Biochemist: The target is arsenate reductase from Bacillaceae, an enzyme that reduces arsenate to arsenite.

Its sequence is: MFRFYWYPNCSTCKNAKNWLDANDVSYEAIHIVENPPSPEILQEAADKSGLPLTKLFNTSGKVYREGGYKEKIKEADDAQLKSWLSENGMLIKRPLLIGEKSAAVGFKPEAYETVTASN

The starting design, a 63-residue minibinder, is: SLLEYNVDEALKTLNKIDKVAPNDDKVIDRGERIYAQAQEAKTADEALLRAEQLIDIYNRLIQ

A model of the two together, with the target as the first chain:
Amino acid sequence: MFRFYWYPNCSTCKNAKNWLDANDVSYEAIHIVENPPSPEILQEAADKSGLPLTKLFNTSGKVYREGGYKEKIKEADDAQLKSWLSENGMLIKRPLLIGEKSAAVGFKPEAYETVTASN
Amino acid sequence: SLLEYNVDEALKTLNKIDKVAPNDDKVIDRGERIYAQAQEAKTADEALLRAEQLIDIYNRLIQ
Repeated sequence: MFRFYWYPNCSTCKNAKNWLDANDVSYEAIHIVENPPSPEILQEAADKSGLPLTKLFNTSGKVYREGGYKEKIKEADDAQLKSWLSENGMLIKRPLLIGEKSAAVGFKPEAYETVTASN
Repeated sequence: SLLEYNVDEALKTLNKIDKVAPNDDKVIDRGERIYAQAQEAKTADEALLRAEQLIDIYNRLIQ
């Protein structure tokens, strides 16, 4: 059972959802803005993806760019990073797929093959 | 570098798109996706392609 955080108006998220459906993956779809991952889930995603929390930021996004996060991140500890991400789902790089053993940030079919096979 | 210049030009164009179409979620998402591709580009030509795609979007918005 996977958790799939997505934004429906995002074409990359739609492609990932179509991939999951085409491969008969069992998942819960969660709207990343209406129900953003908690700080604990964000830490889980970082741990399972092998990425630092800073790589969970949607750096191309308007909220990130206009909020000055490129500079703010340089001075932030992990608790602050998780707080910002959990308070505004538009800051989170999407889609986010969380399995039992691994996670994928963004969508690449080869990464999704690995994450969905490793459960 | 020319790669960095092209990525910066993509960003400048994305900011213009955001200003002229601030409430068009689909255009904003499309622009952000293209800029993300520019950020990930390995060559100056790849980044230039993405900057040009953003210019096309902007030009269509302003006629």

Where do the two meet?

Structural biologist: The target's site includes the stretch from N9 to T12, a loop from N58 to G61, the helix residues K62, R65 and E66, and loop residues K93 and R94. The binder approaches with its first and second helices. Every structure and outcome we discuss is computed, and none comes from measurement.

Biochemist: What does E32S do in the binder's second helix?

Structural biologist: It is predicted to weaken binding greatly. The glutamate lies against target S60 and G61, hydrogen-bonds to the backbone of K62, and forms salt bridges with R65 and R94, while its own backbone bonds to S60. With serine, the binder cannot be placed reliably. Serine probably lacks the reach and charge to hold these parts together. The starting design remains our template, the best design so far, on which the next edit is made.

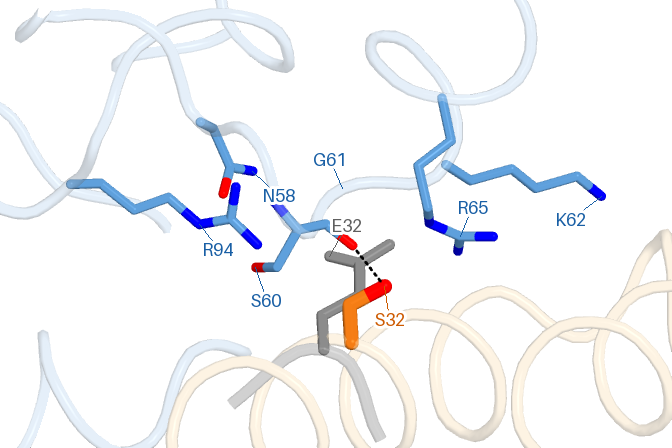
E32S, with the old side chain gray, the new one orange, and target N58, S60, G61, K62, R65 and R94 blue. Throughout, dashed lines are the polar contacts of just the one model drawn; only those that persist from model to model count as bonds in the text.

Biochemist: And R33N, one position along?

Structural biologist: The modelled interaction gets much stronger, so R33N enters the template. Both residues hydrogen-bond to target S11, and binder D29 actually loses its salt bridge to target R94, so the contacts do not explain the gain. A short, neutral side chain may simply fit better beside S11.

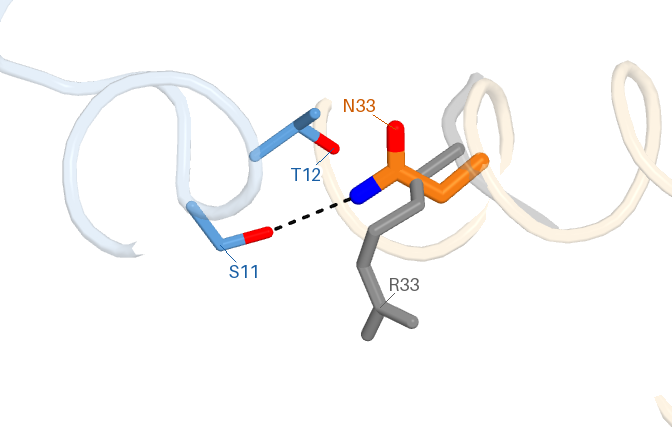
R33N beside target S11 and T12.

Biochemist: How does D18E fare in the first helix?

Structural biologist: It is expected to hurt. Either acid rests against target K62, forms a salt bridge with R65 and sits near the like charge of E66. The unchanged contacts offer no explanation, though glutamate's extra methylene could make them costlier to hold.

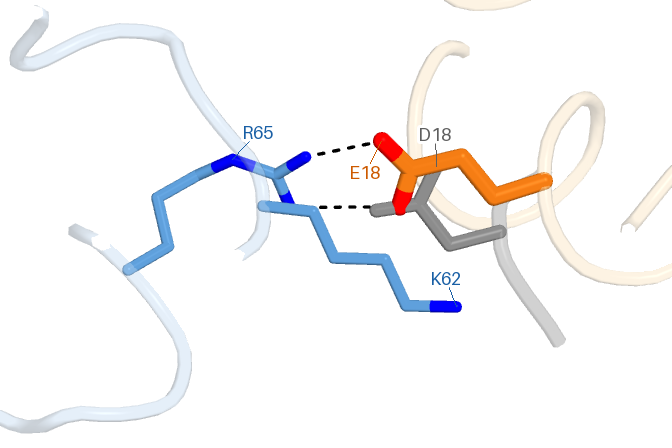
D18E with target K62 and R65.

Biochemist: What about A36N, in the second helix?

Structural biologist: That variant is predicted to bind worse. Alanine only grazes target S60, and asparagine does no more. Meanwhile, binder E32 loses its backbone hydrogen bond to S60, and binder Y35 loses contact with target R65, suggesting that the added bulk disturbs its neighbours.

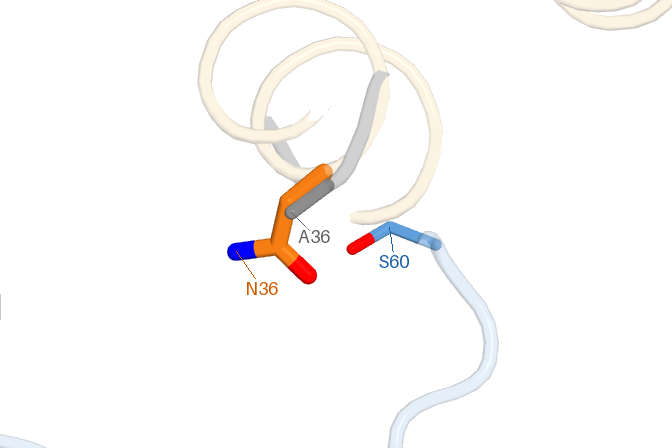
A36N next to target S60.

Biochemist: Suppose the amide at binder position 33 grows longer, with N33Q?

Structural biologist: The result is expected to be a weaker binder, so asparagine stays. Glutamine keeps the hydrogen bond to target S11 and adds one to T12, and binder D29 regains its salt bridge to target R94. Extra contacts need not pay off: polar groups must shed water to pair, and a longer side chain may lose more freedom.

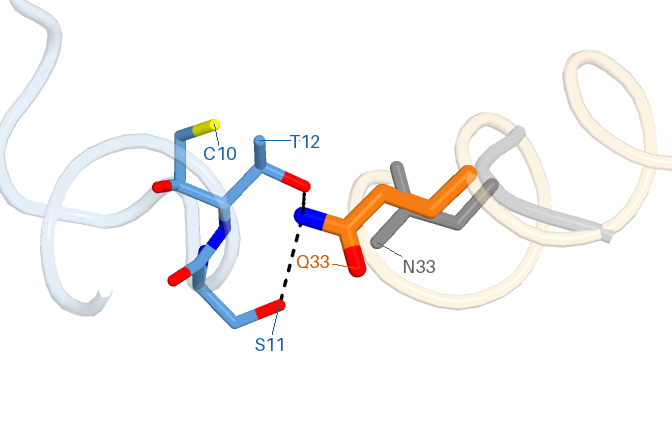
N33Q with target C10, S11 and T12.

Biochemist: What happens with L11E in the first helix?

Structural biologist: It is predicted to strengthen binding. Leucine and glutamate both lean on target R65, and binder Q39 gains a hydrogen bond to the backbone of target T59. No salt bridge appears at position 11, but a negative charge near arginine is plausibly favourable anyway. The template now carries L11E/R33N.

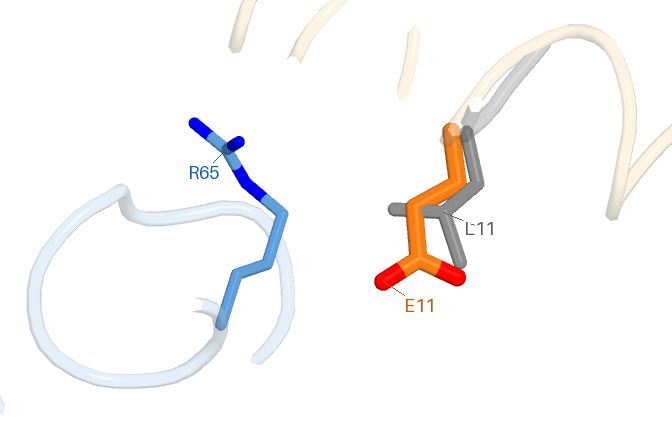
L11E alongside target R65.

Biochemist: And another acid on that helix, N15D?

Structural biologist: Predicted binding is about the same, and the template keeps N15. Its hydrogen bond to target R65 becomes a salt bridge with aspartate. Perhaps the added attraction is offset by repulsion from binder E11 and D18.

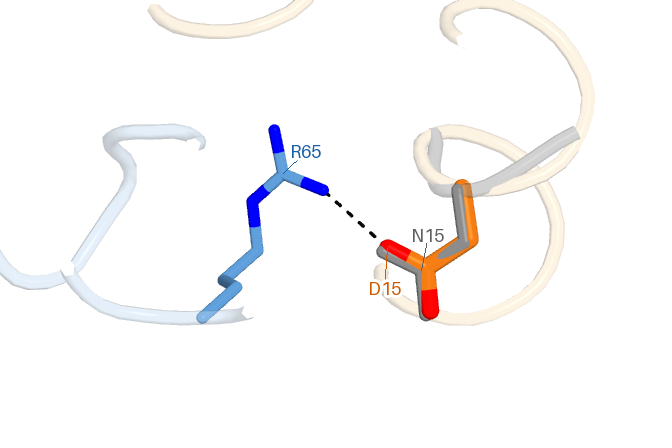
N15D with target R65.

Biochemist: The next round is E40W, in the second helix. How does it go?

Structural biologist: The modelled interaction gets weaker. Glutamate only brushes target K93, and tryptophan makes no better contact despite its size. Losing a distant attraction to that lysine may matter, though the contacts do not settle it.

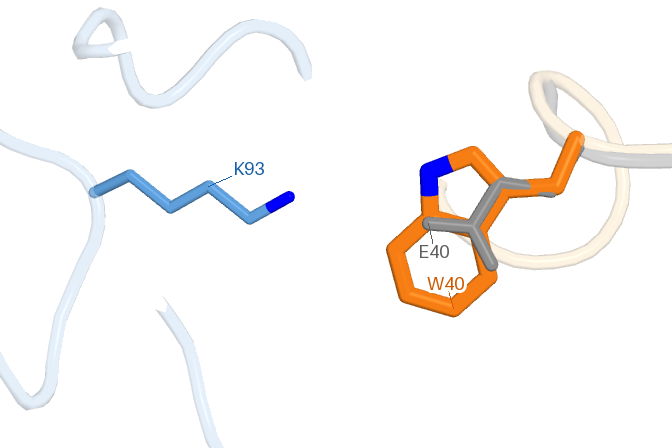
E40W near target K93.

Biochemist: What about L14Q, back in the first helix?

Structural biologist: This edit is predicted to weaken binding. Glutamine still lies against target R65 as leucine does, but binder E11 no longer does so. I infer that leucine gives the arginine's hydrocarbon stem a better surface and helps position it.

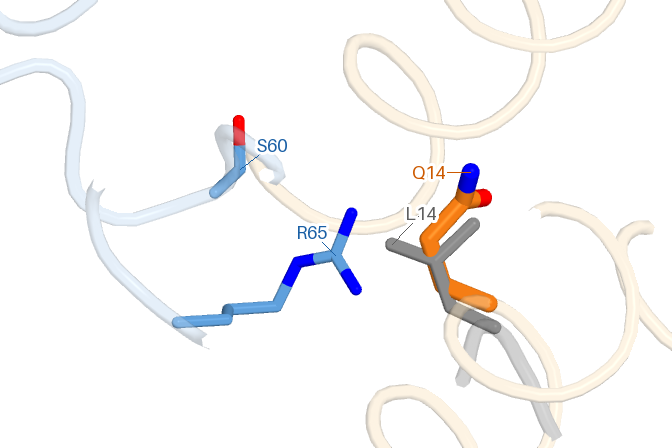
L14Q with target S60 and R65.

Biochemist: What does L49K do in the third helix?

Structural biologist: It is expected to make little difference. Neither leucine nor lysine keeps a lasting contact with the target, which probably explains why the charge is tolerated. The edit is not carried forward.

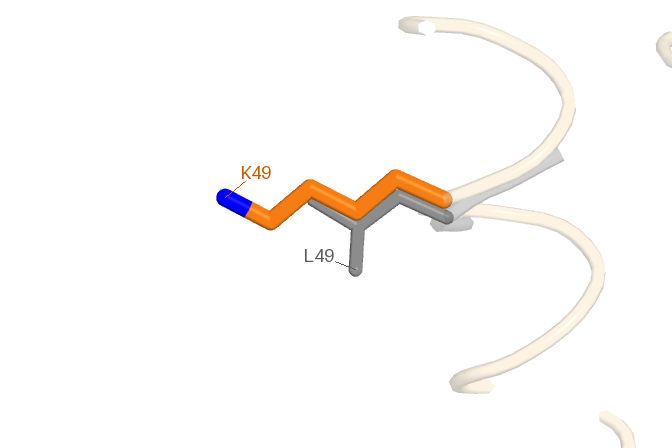
L49K, with no target residue close enough to draw.

Biochemist: And D56E on the same helix?

Structural biologist: The modelled interaction is essentially unchanged, so D56 stays. The edit lengthens the side chain while preserving its charge, and neither acid engages the target consistently.

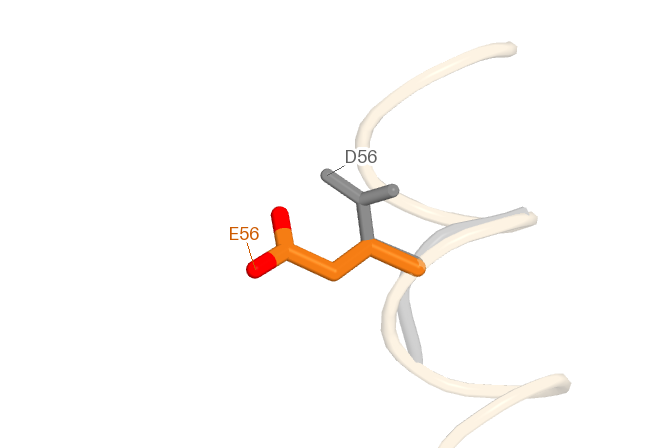
D56E, with no target residue near enough to show.

Biochemist: How about A36G in the second helix?

Structural biologist: It is predicted to bind about as well as the template, which keeps alanine. Both residues make only glancing contact with target S60. Together with A36N, this suggests that the methyl group is dispensable and that smallness is what suits this position.

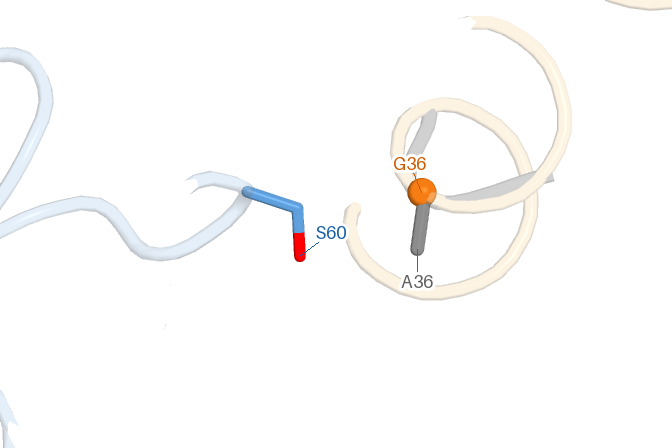
A36G beside target S60.

Biochemist: What if E11K reverses the charge at binder position 11?

Structural biologist: That is expected to hurt badly. Glutamate rests against target R65, whereas the lysine variant has no dependable placement from which to read contacts. Electrostatics near R65 would fit all the residues tried here: the predictions put negative glutamate first, neutral leucine next and positive lysine last.

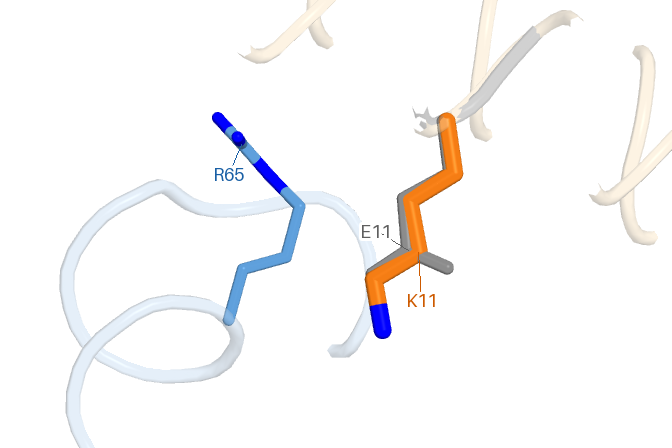
E11K laid onto the earlier design's pose, with target R65.

Biochemist: What comes of Y35H in the second helix?

Structural biologist: Predicted binding holds roughly level. Tyrosine lies against target S60 and R65, while histidine leaves R65, stays on S60 and hydrogen-bonds to it. Binder Q39 and the backbone of binder A36 also gain bonds to S60. Binder E32 swaps its salt bridge from target R65 to R94, and loses its backbone bond to S60 and its contact with G61. These changes appear to cancel, and the template keeps tyrosine.

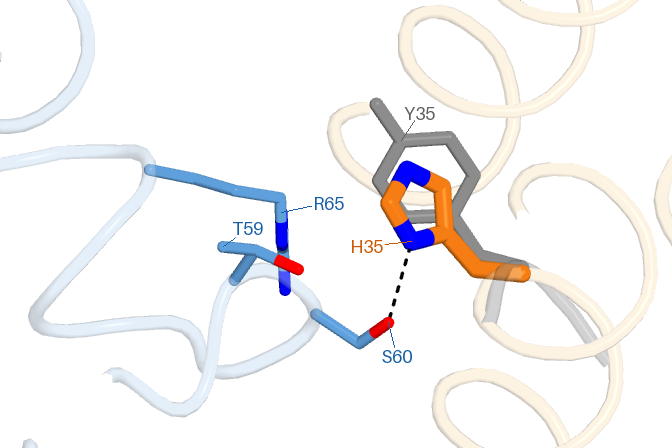
Y35H with target T59, S60 and R65.

Biochemist: And Q39F, a turn further along?

Structural biologist: The variant is expected to be a much weaker binder. Glutamine nestles against target T59 and S60 and hydrogen-bonds to both the side chain and backbone of T59. Phenylalanine cannot make those bonds and only skims T59, while binder E32 loses contact with target G61. The lost polar hold on the loop is the likely cause.

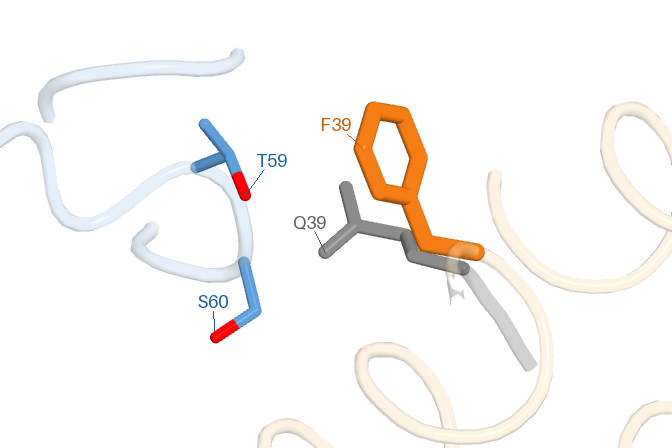
Q39F next to target T59 and S60.

Biochemist: What about D29N, earlier in that helix?

Structural biologist: The modelled interaction gets far weaker. Aspartate sits against target C10 and hydrogen-bonds to the backbone and side chain of S11. Asparagine holds no stable contact, and binder Q39 loses its bond to the backbone of target T59. As the two residues are similar in size, the carboxylate seems to be what matters. S11 lies at the start of a helix, where exposed backbone NH groups often welcome a negative charge.

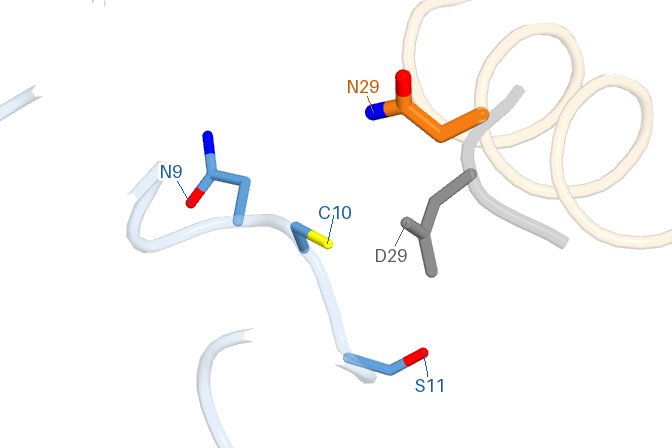
D29N with target N9, C10 and S11.

Biochemist: How does Q39Y compare with the template?

Structural biologist: It is predicted to bind far worse. Tyrosine scarcely meets target T59, and glutamine's hydrogen bonds are gone. Binder E32 gains a salt bridge to target R94 but loses its backbone bond to S60. With or without a hydroxyl, an aromatic ring seems unable to reproduce the amide's fit.

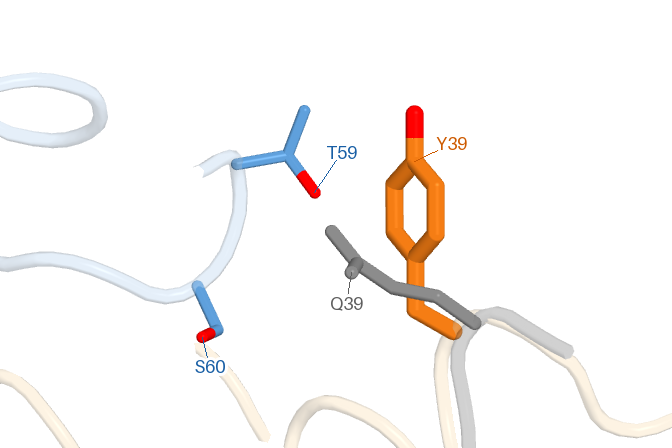
Q39Y beside target T59 and S60.

Biochemist: What does N15K do in the first helix?

Structural biologist: It is predicted to weaken binding sharply. Asparagine's hydrogen bond to target R65 gives way to a faint contact, and binder E11 loses its packing there too. A new salt bridge between binder E40 and target K93 does not compensate. Since asparagine and aspartate fare alike, repulsion between lysine and R65 is a reasonable reading.

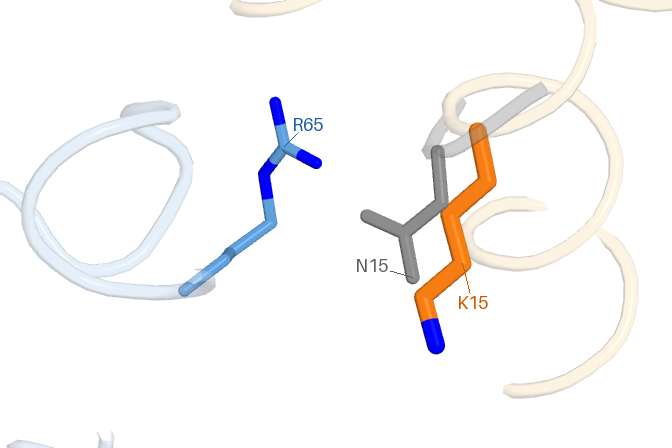
N15K near target R65.

Biochemist: And N33R, which restores the starting residue while E11 is in place?

Structural biologist: It is expected to hurt, so N33 remains. Both side chains hydrogen-bond to target S11, so again the contacts leave the difference unexplained. Asparagine comes out ahead of both glutamine and arginine, which points to length more than to charge alone.

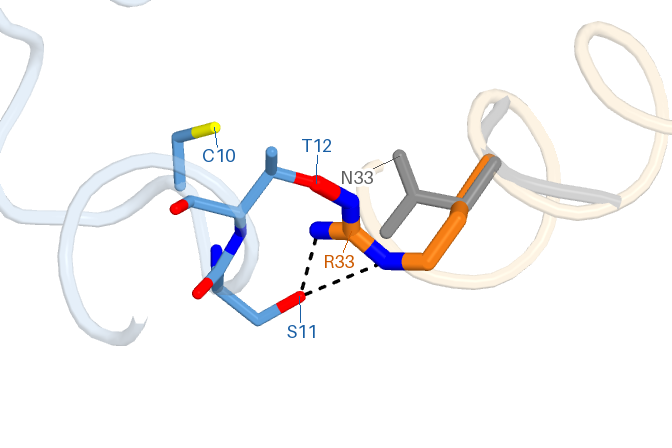
N33R with target C10, S11 and T12.

Biochemist: Which design is best overall?

Structural biologist: The one carrying L11E/R33N. It is predicted to bind far better than the starting design, and its interface is modelled with confidence.

Its sequence is: SLLEYNVDEAEKTLNKIDKVAPNDDKVIDRGENIYAQAQEAKTADEALLRAEQLIDIYNRLIQ

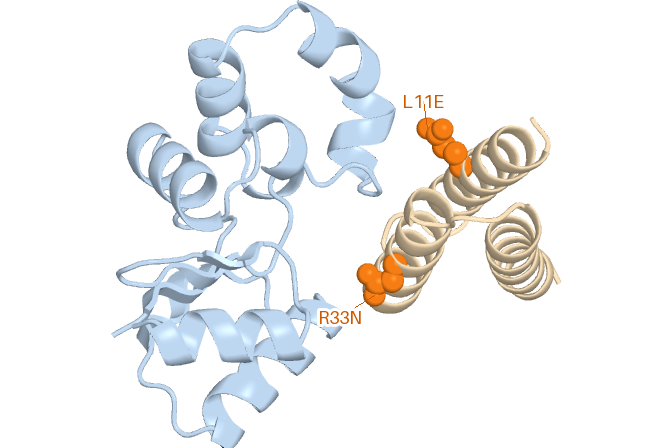
The whole final complex, with the target pale blue, the binder pale orange and the side chains changed by L11E/R33N as orange spheres.

Biochemist: So what does this target want from a binder?

Structural biologist: On the binder's second helix, the predictions favour specific polar side chains: an aspartate at 29 for target C10 and S11, a glutamate at 32 reaching from target S60 to R65, and a glutamine at 39 for target T59. A short amide suits position 33 beside target S11. Position 35 accepts tyrosine or histidine, and 36 does best when small. Binder D25 also hydrogen-bonds to target N9, though no edit tests its importance.

On the first helix, they favour surrounding target R65 with acidic or neutral partners: glutamate at 11, hydrophobic leucine at 14, asparagine or aspartate at 15, and aspartate at 18. The third-helix edits at 49 and 56 hardly matter.

The predictions argue against lysine at binder positions 11 and 15, removing the charge at 29 or 32, aromatic rings at 39, tryptophan at 40, glutamine at 14, and longer side chains at 18, 33 or 36, even when the extra length adds a hydrogen bond.